# A helical minibinder against a TetR family regulator

An arginine projects from one of the target's helices, its positive charge facing a cluster of acidic side chains on the starting binder. The target is a TetR family transcriptional regulator C-terminal domain-containing protein from Streptomycetaceae, and the binder has 73 residues.

Target sequence: MPQRGRRRERRPPPGRGGRQRRPGPGLSHRRAARSAVAAIRHDDQEFAGILRGALDSEEDPGDALAARTRNLAGILRASEWAGGCPVTATALGTAGRAPDIQQAAAEAFARRRELVHAGLTAAGIAEDDARELAHPVVSPLEGAEPAARVSRGEEPLHTAGRRLARLISCYR

Starting binder: SEAEENKIVYVLLKKAKKIRRARREGNEEEAEKTRKEALEYIEENKEYGDTLDDRLEDAQYIEELSGIPRFRQ

Modelled complex:
Amino acid sequence: MPQRGRRRERRPPPGRGGRQRRPGPGLSHRRAARSAVAAIRHDDQEFAGILRGALDSEEDPGDALAARTRNLAGILRASEWAGGCPVTATALGTAGRAPDIQQAAAEAFARRRELVHAGLTAAGIAEDDARELAHPVVSPLEGAEPAARVSRGEEPLHTAGRRLARLISCYR
Amino acid sequence: SEAEENKIVYVLLKKAKKIRRARREGNEEEAEKTRKEALEYIEENKEYGDTLDDRLEDAQYIEELSGIPRFRQ
């Protein structure tokens, strides 16, 4: 009996075109997490530049923060209360499911505290006080924005700016 | 550069947020206009990557994840 000849290889047809890719849920999550981290890092660079500029242009860090909150209130009103910081919203919306997003957001908040800390020490506030004060300064700034958005009013930002300026003055 | 790609992704995320809001409000005209603007932005920035179309899809997926209640996951 002659040996059976080998059969023709059969290759399956190509499955999908380039624009029709549908990655599985796990792959989609990893790709999306990289995109979210990219957006968070860009927002952080812009935020840090604006915050540093405000702290450098005002001798009193309380005045710098009050000017920042006034500026943000104006931006939110001009956007009809539709604007928002993507860092906080993305991190909170994916909490517990995206450690890379959580880490990028945490690094952004830490950098904001470092900038405030440096501005406070440059204004003559004692090192230990400046380090501890940076926390209660940054947190209300981040919280007043969503409060202004949901109330569709500037008052949460104006109140935060005034009270932060008063708080800082207690350490001078 | 990485900084330019990060900026492009940030812009696409903001457009995806606007698209999602417009659709939830029933304003399909605004959603389609914003989607076209996103595609034009991708075309203008193709030199920074050939996967930018995927980045808009990623941005829209991120917006859907951000809207999911935590107890549902």

That arginine is Arg31, and the binder's Asp54, Glu57 and Asp58, all on helix 3, form salt bridges with it. Binder helix 1 lies along the target from Ser35 to Asp43 and reaches the loop at Pro86.

All structures and effects on binding here are computed from a model's assessment of the interface, not measured. Each candidate is compared with the template, the best design so far. Edited residues belong to the binder, and their contact partners to the target.

## 1. Tyr10 and Asp58

Tyrosine 10 goes to phenylalanine and aspartate 58 to glutamate. Tyr10 rests against Ala39, His42, Asp43 and Pro86, while Asp58 touches Ala32, pairs with Arg31 and hydrogen-bonds to Ser35. The candidate is predicted to bind more weakly. It has no reliable placement on the target. Glutamate's extra carbon may misalign the charge, but the two edits cannot be separated.

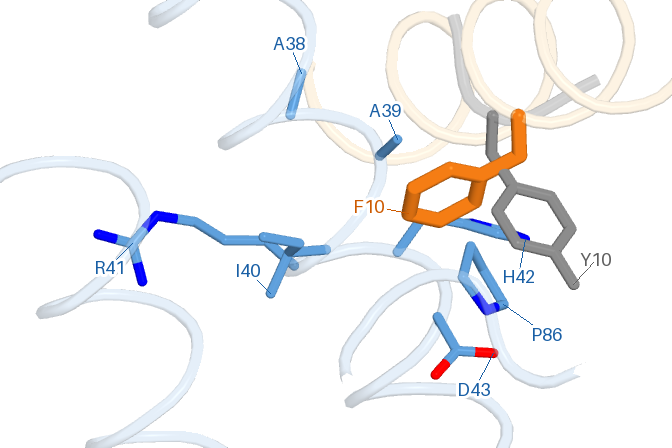
Tyrosine 10 to phenylalanine, overlaid on the template's pose near Ala39, His42 and Pro86, with the old side chain gray, the new one orange and target residues blue. Each close-up shows one of several predicted models, with close polar atoms joined by dashes; the description keeps to bonds found in a majority of the models.

## 2. Asn6

Asparagine 6, which lies against Ala38, becomes methionine. Predicted affinity falls. The binder's position becomes uncertain, perhaps because a long, greasy side chain suits this spot less well than a compact polar one.

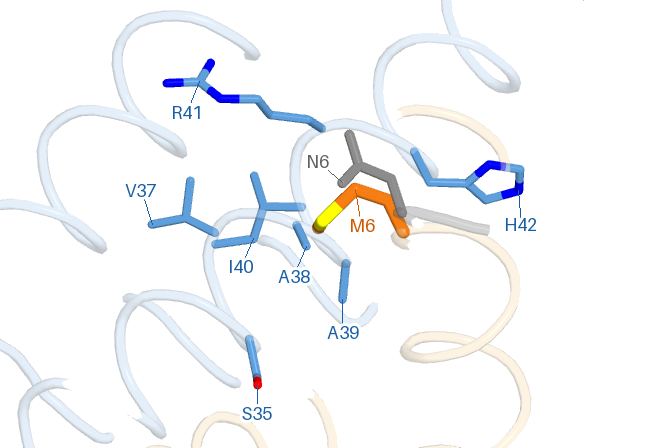
Asparagine 6 to methionine, overlaid on the template's pose near Ala38.

## 3. Tyr10 and Glu57

Tyrosine 10 to leucine replaces the ring beside His42 and Pro86, and glutamate 57 to glutamine neutralizes a partner of Arg31. The modelled interaction gets weaker. No dependable pose emerges, and losing either the flat ring or the salt bridge could be responsible.

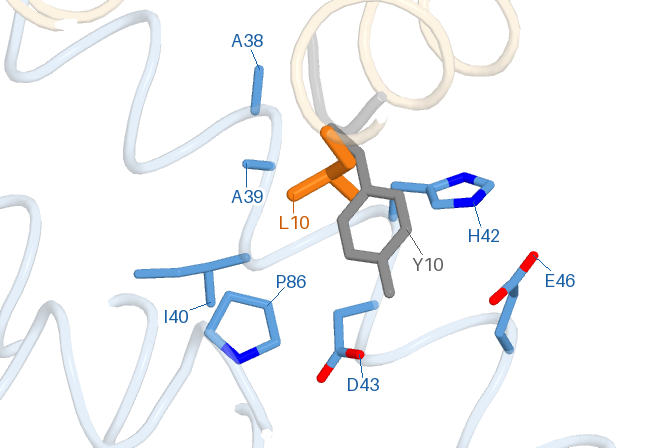
Tyrosine 10 to leucine, overlaid on the template's pose near Ala39, His42 and Pro86.

## 4. Asn6 and Asp54

Asparagine 6, next to Ala38, becomes aspartate, and aspartate 54, salt-bridged to Arg19 and Arg31, becomes tryptophan. The pair is predicted to be deleterious. The docking is unresolved. Tryptophan cannot form those salt bridges, a plausible cost, though the new charge at position 6 may also matter.

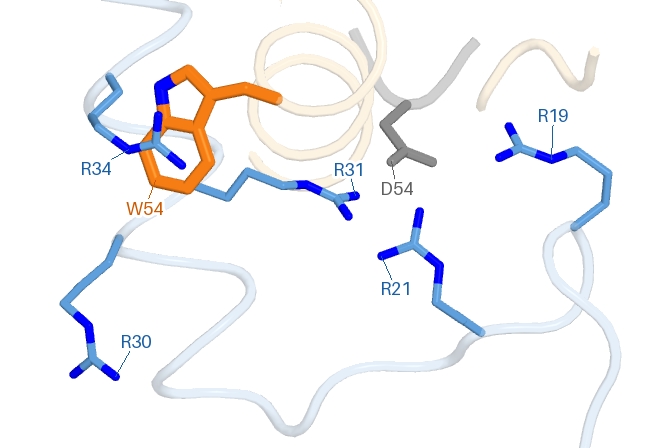
Aspartate 54 to tryptophan, overlaid on the template's pose near Arg19 and Arg31.

## 5. Tyr10 and Gln73

Tyrosine 10 to phenylalanine comes with glutamine 73 to arginine. Tyr10 sits among Ala39, His42, Asp43 and Pro86, whereas the terminal Gln73 has no lasting contact. Predicted affinity rises, and this becomes the template.

Phe10 keeps the same neighbours, and Arg73 finds no steady partner. The binder shifts, bringing its Leu13 onto target Ala39 and its Leu65 onto target Arg97. Its Lys17 moves away from the like charge of target Arg149, although its Arg21 moves closer. The ring's hydroxyl appears dispensable, which casts suspicion on Glu58 in candidate 1, but neither edit here can claim the gain alone.

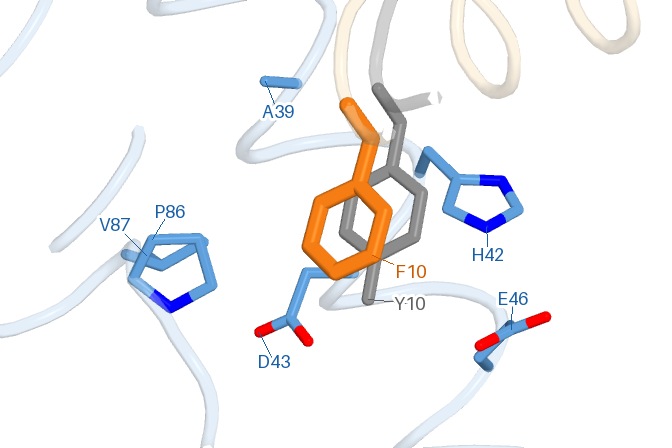
Tyrosine 10 to phenylalanine beside Ala39, His42, Asp43 and Pro86.

## 6. Gln60

Glutamine 60, a helix 3 residue without a persistent target contact, becomes glutamate. The candidate is predicted to bind much more weakly. Its pose is no longer well defined, and the contacts do not explain why. Another negative charge on this acidic helix might unsettle the binder itself.

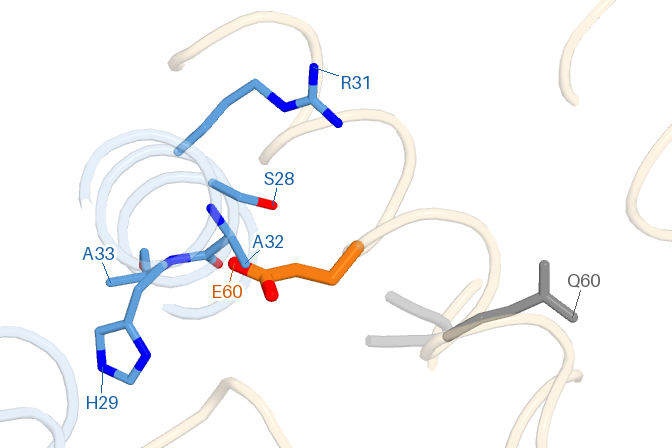
Glutamine 60 to glutamate, overlaid on the template's pose near His29, Arg31 and Ala32.

## 7. Ala3 and Gln60

Alanine 3, which only grazes His42, becomes proline, alongside glutamine 60 to glutamate. Predicted affinity falls sharply. The model cannot place the binder with confidence. Glu60 alone already causes a large drop, so little can be said about the proline.

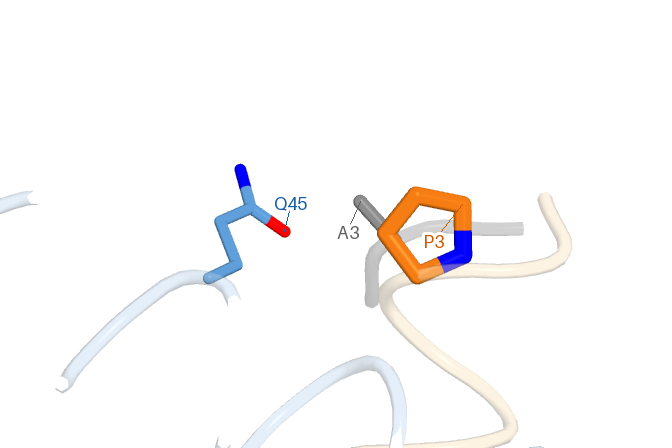
Alanine 3 to proline, overlaid on the template's pose near Gln45.

## 8. Ile62 and Leu65

Isoleucine 62 becomes leucine and leucine 65 methionine. Ile62 covers Ala32 and Ala36, while Leu65 lies against Thr94 and Arg97, with a backbone hydrogen bond to the latter. The modelled interaction gets much weaker. No convincing arrangement remains. Both replacements are hydrophobic, so shape probably matters at one or both positions.

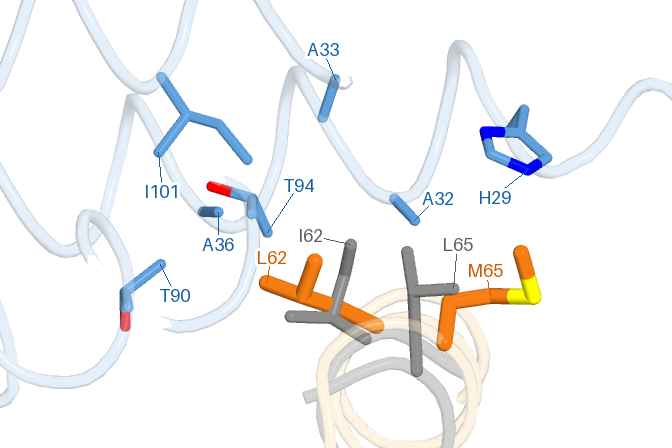
Isoleucine 62 to leucine and leucine 65 to methionine near Ala32, Ala36 and Thr94.

## 9. Val9 and Leu13

Valine 9, against Ser35 and Ala38, goes to proline, and leucine 13, against Ala39 and Pro86, goes to isoleucine. Together they are predicted to be strongly deleterious. The binding mode becomes unclear. Proline lacks the amide hydrogen that a helix needs and may distort helix 1, though isoleucine's branching could contribute.

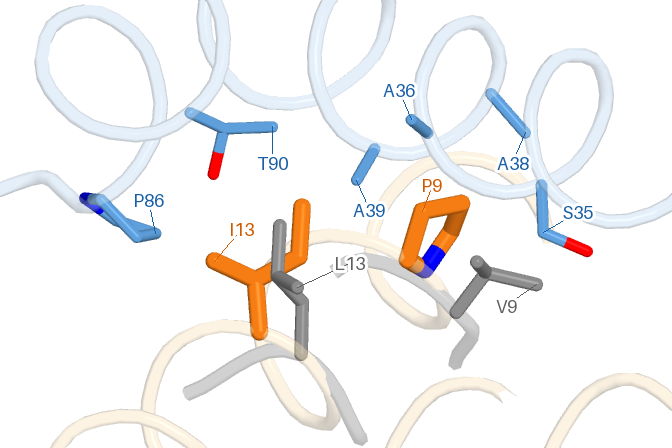
Valine 9 to proline and leucine 13 to isoleucine, overlaid on the template's pose near Ser35, Ala38, Ala39 and Pro86.

## 10. Leu65

Leucine 65 to tryptophan enlarges the side chain that meets Thr94 and Arg97. Predicted affinity falls steeply. The binder finds no trustworthy seat, suggesting that this patch accommodates leucine's compact fork better than a broad, rigid ring.

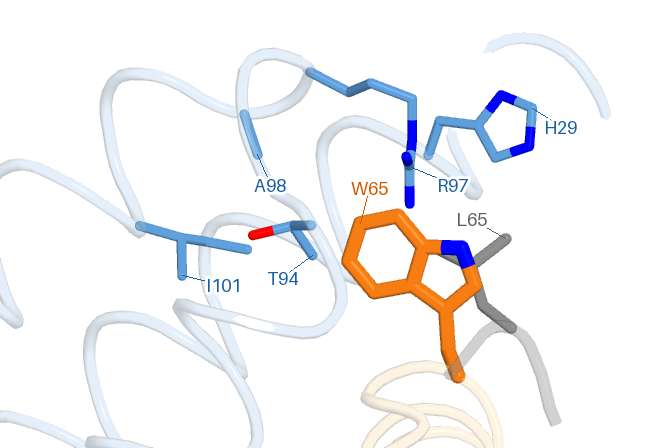
Leucine 65 to tryptophan near Thr94, Arg97 and Ile101.

## 11. Lys17 and Asp58

Lysine 17, which touches Pro86 and hydrogen-bonds to Thr90, becomes methionine. Aspartate 58, the partner of Arg31 and Ser35, becomes tyrosine. This candidate is predicted to bind far more weakly. Its orientation is uncertain. Both edits remove a charged, hydrogen-bonding group, and tyrosine may also crowd the target helix.

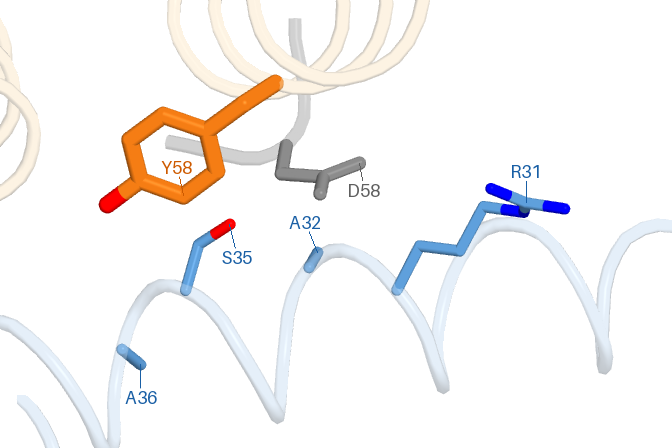
Aspartate 58 to tyrosine beside Arg31, Ala32 and Ser35.

## 12. Arg55

Arginine 55, which hydrogen-bonds to Ser35, becomes threonine. The modelled interaction gets much stronger, and the edit passes into the template.

Thr55 makes no sustained contact, but the binder resettles. Its Asp54 gains a backbone hydrogen bond to target Arg31, its Leu13 moves from target Ala39 to Ser35, and its Arg21 leaves the like charge of target Arg149. Asp58 loses its packing against Ser35 but keeps the hydrogen bond. A long, positive side chain amid the acids facing Arg31 may have cost more than its own hydrogen bond was worth.

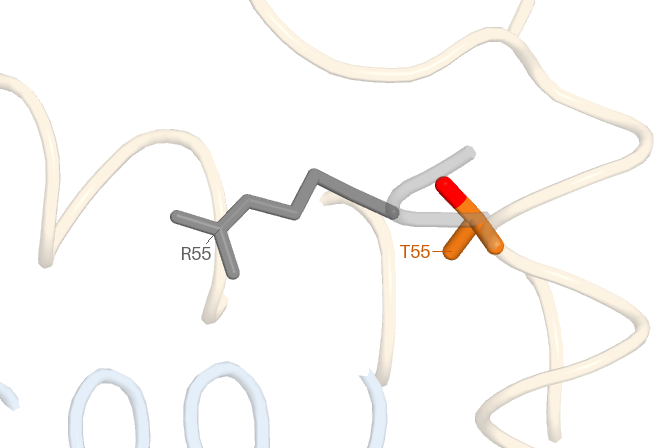
Arginine 55 to threonine, with the old binder overlaid on the new pose and no target residue near enough to draw.

## 13. Gly49 and Asp58

Glycine 49, in a loop without regular target contact, becomes isoleucine, and aspartate 58, still paired with Arg31 and Ser35, becomes threonine. The combination is predicted to be highly deleterious. The complex is poorly defined. Threonine gives up the salt bridge, and isoleucine may strain a turn suited to glycine.

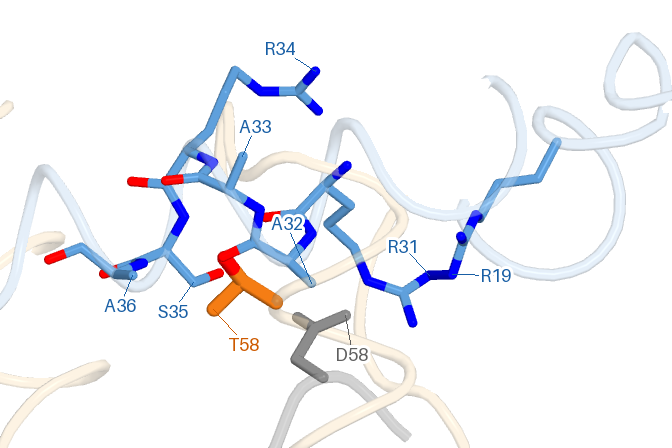
Aspartate 58 to threonine, overlaid on the template's pose near Arg31, Ala32 and Ser35.

## 14. Asp50 and Glu63

Aspartate 50, a loop residue that just brushes Arg31, becomes histidine. Glutamate 63, on helix 3 with no stable partner, becomes aspartate. The candidate is predicted to bind more tightly, and both edits join the template. The pose shifts, yet neither new side chain holds on to the target, so the contacts leave the gain unexplained.

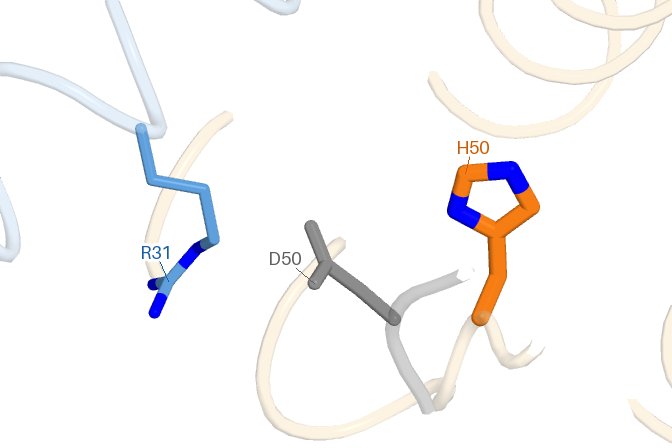
Aspartate 50 to histidine, shown with Arg31.

## 15. Phe10

Phenylalanine 10 goes to arginine. Its ring now contacts Gly84 and Cys85 as well as Ala39, His42, Asp43 and Pro86. Predicted affinity falls a long way. No clear pose survives. Although Asp43 offers an opposite charge, a flexible arginine presumably cannot replace the ring's packing between helix and loop.

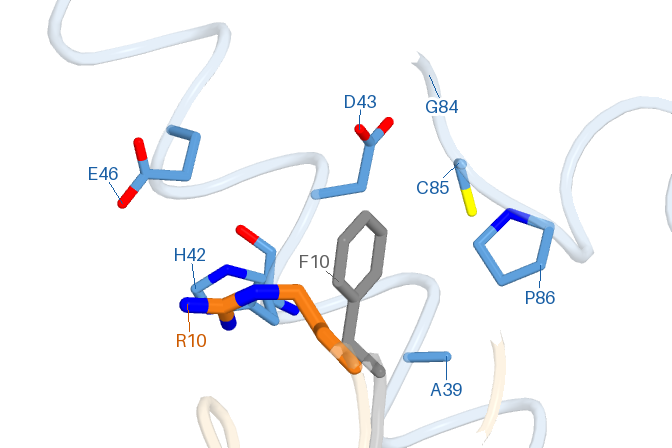
Phenylalanine 10 to arginine, overlaid on the template's pose near His42, Asp43 and Pro86.

## 16. Asp54 and Asp58

Aspartate 54 becomes tyrosine and aspartate 58 glutamine, replacing side chains that both form salt bridges with Arg31. The modelled interaction gets far weaker. The placement is again doubtful, most likely because neutral residues leave the arginine short of countercharge, though each edit's share is unknown.

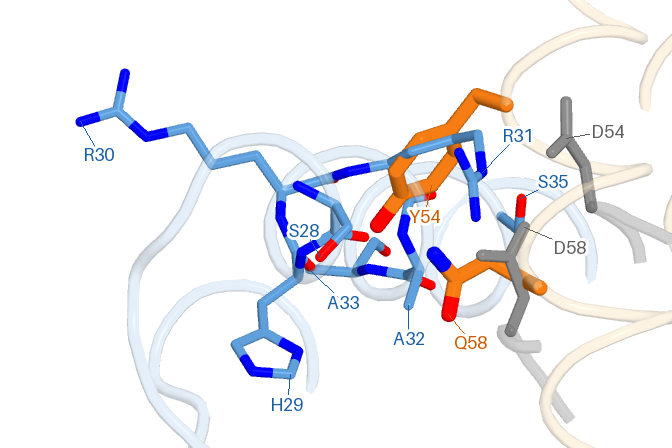
Aspartate 54 to tyrosine and aspartate 58 to glutamine, overlaid on the template's pose near Arg31, Ala32 and Ser35.

## What this target wants

The best design is candidate 14, which carries Phe10, His50, Thr55, Asp63 and Arg73. Its interface is modelled with confidence, and it is predicted to bind much more tightly than the starting binder.

Final binder: SEAEENKIVFVLLKKAKKIRRARREGNEEEAEKTRKEALEYIEENKEYGHTLDDTLEDAQYIDELSGIPRFRR

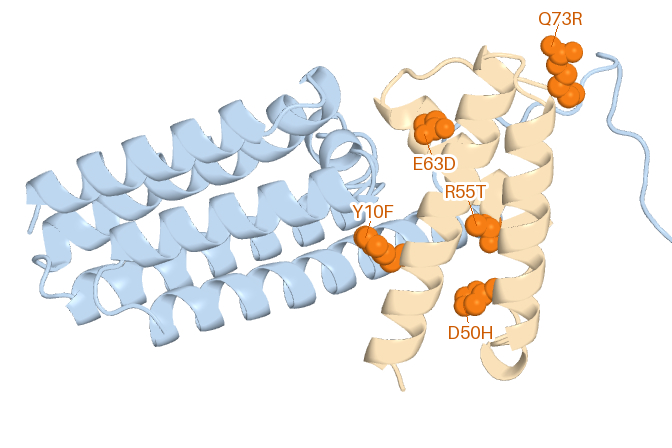
The final complex, with the target pale blue, the binder pale orange and side chains that differ from the start as orange spheres.

The predictions favor acidic residues at binder positions 54, 57 and 58 around target Arg31, with Asp58 also reaching Ser35. Every candidate altering one of them loses predicted affinity, though always with a second edit present. At neighbouring position 55, a small neutral threonine is strongly preferred to arginine.

On helix 1, the predictions favor an aromatic ring at position 10, between the target's Ala39 to Asp43 stretch and its Pro86 loop, supported by Asn6, Val9 and Leu13. On helix 3, they favor keeping the branched hydrophobic Ile62, against target Ala36, Val87 and Thr90, and Leu65, against target Thr94 and Arg97.

The single edits argue against methionine at binder position 6, arginine at 10, glutamate at 60 and tryptophan at 65. Proline within helix 1 is also best avoided, on less direct evidence.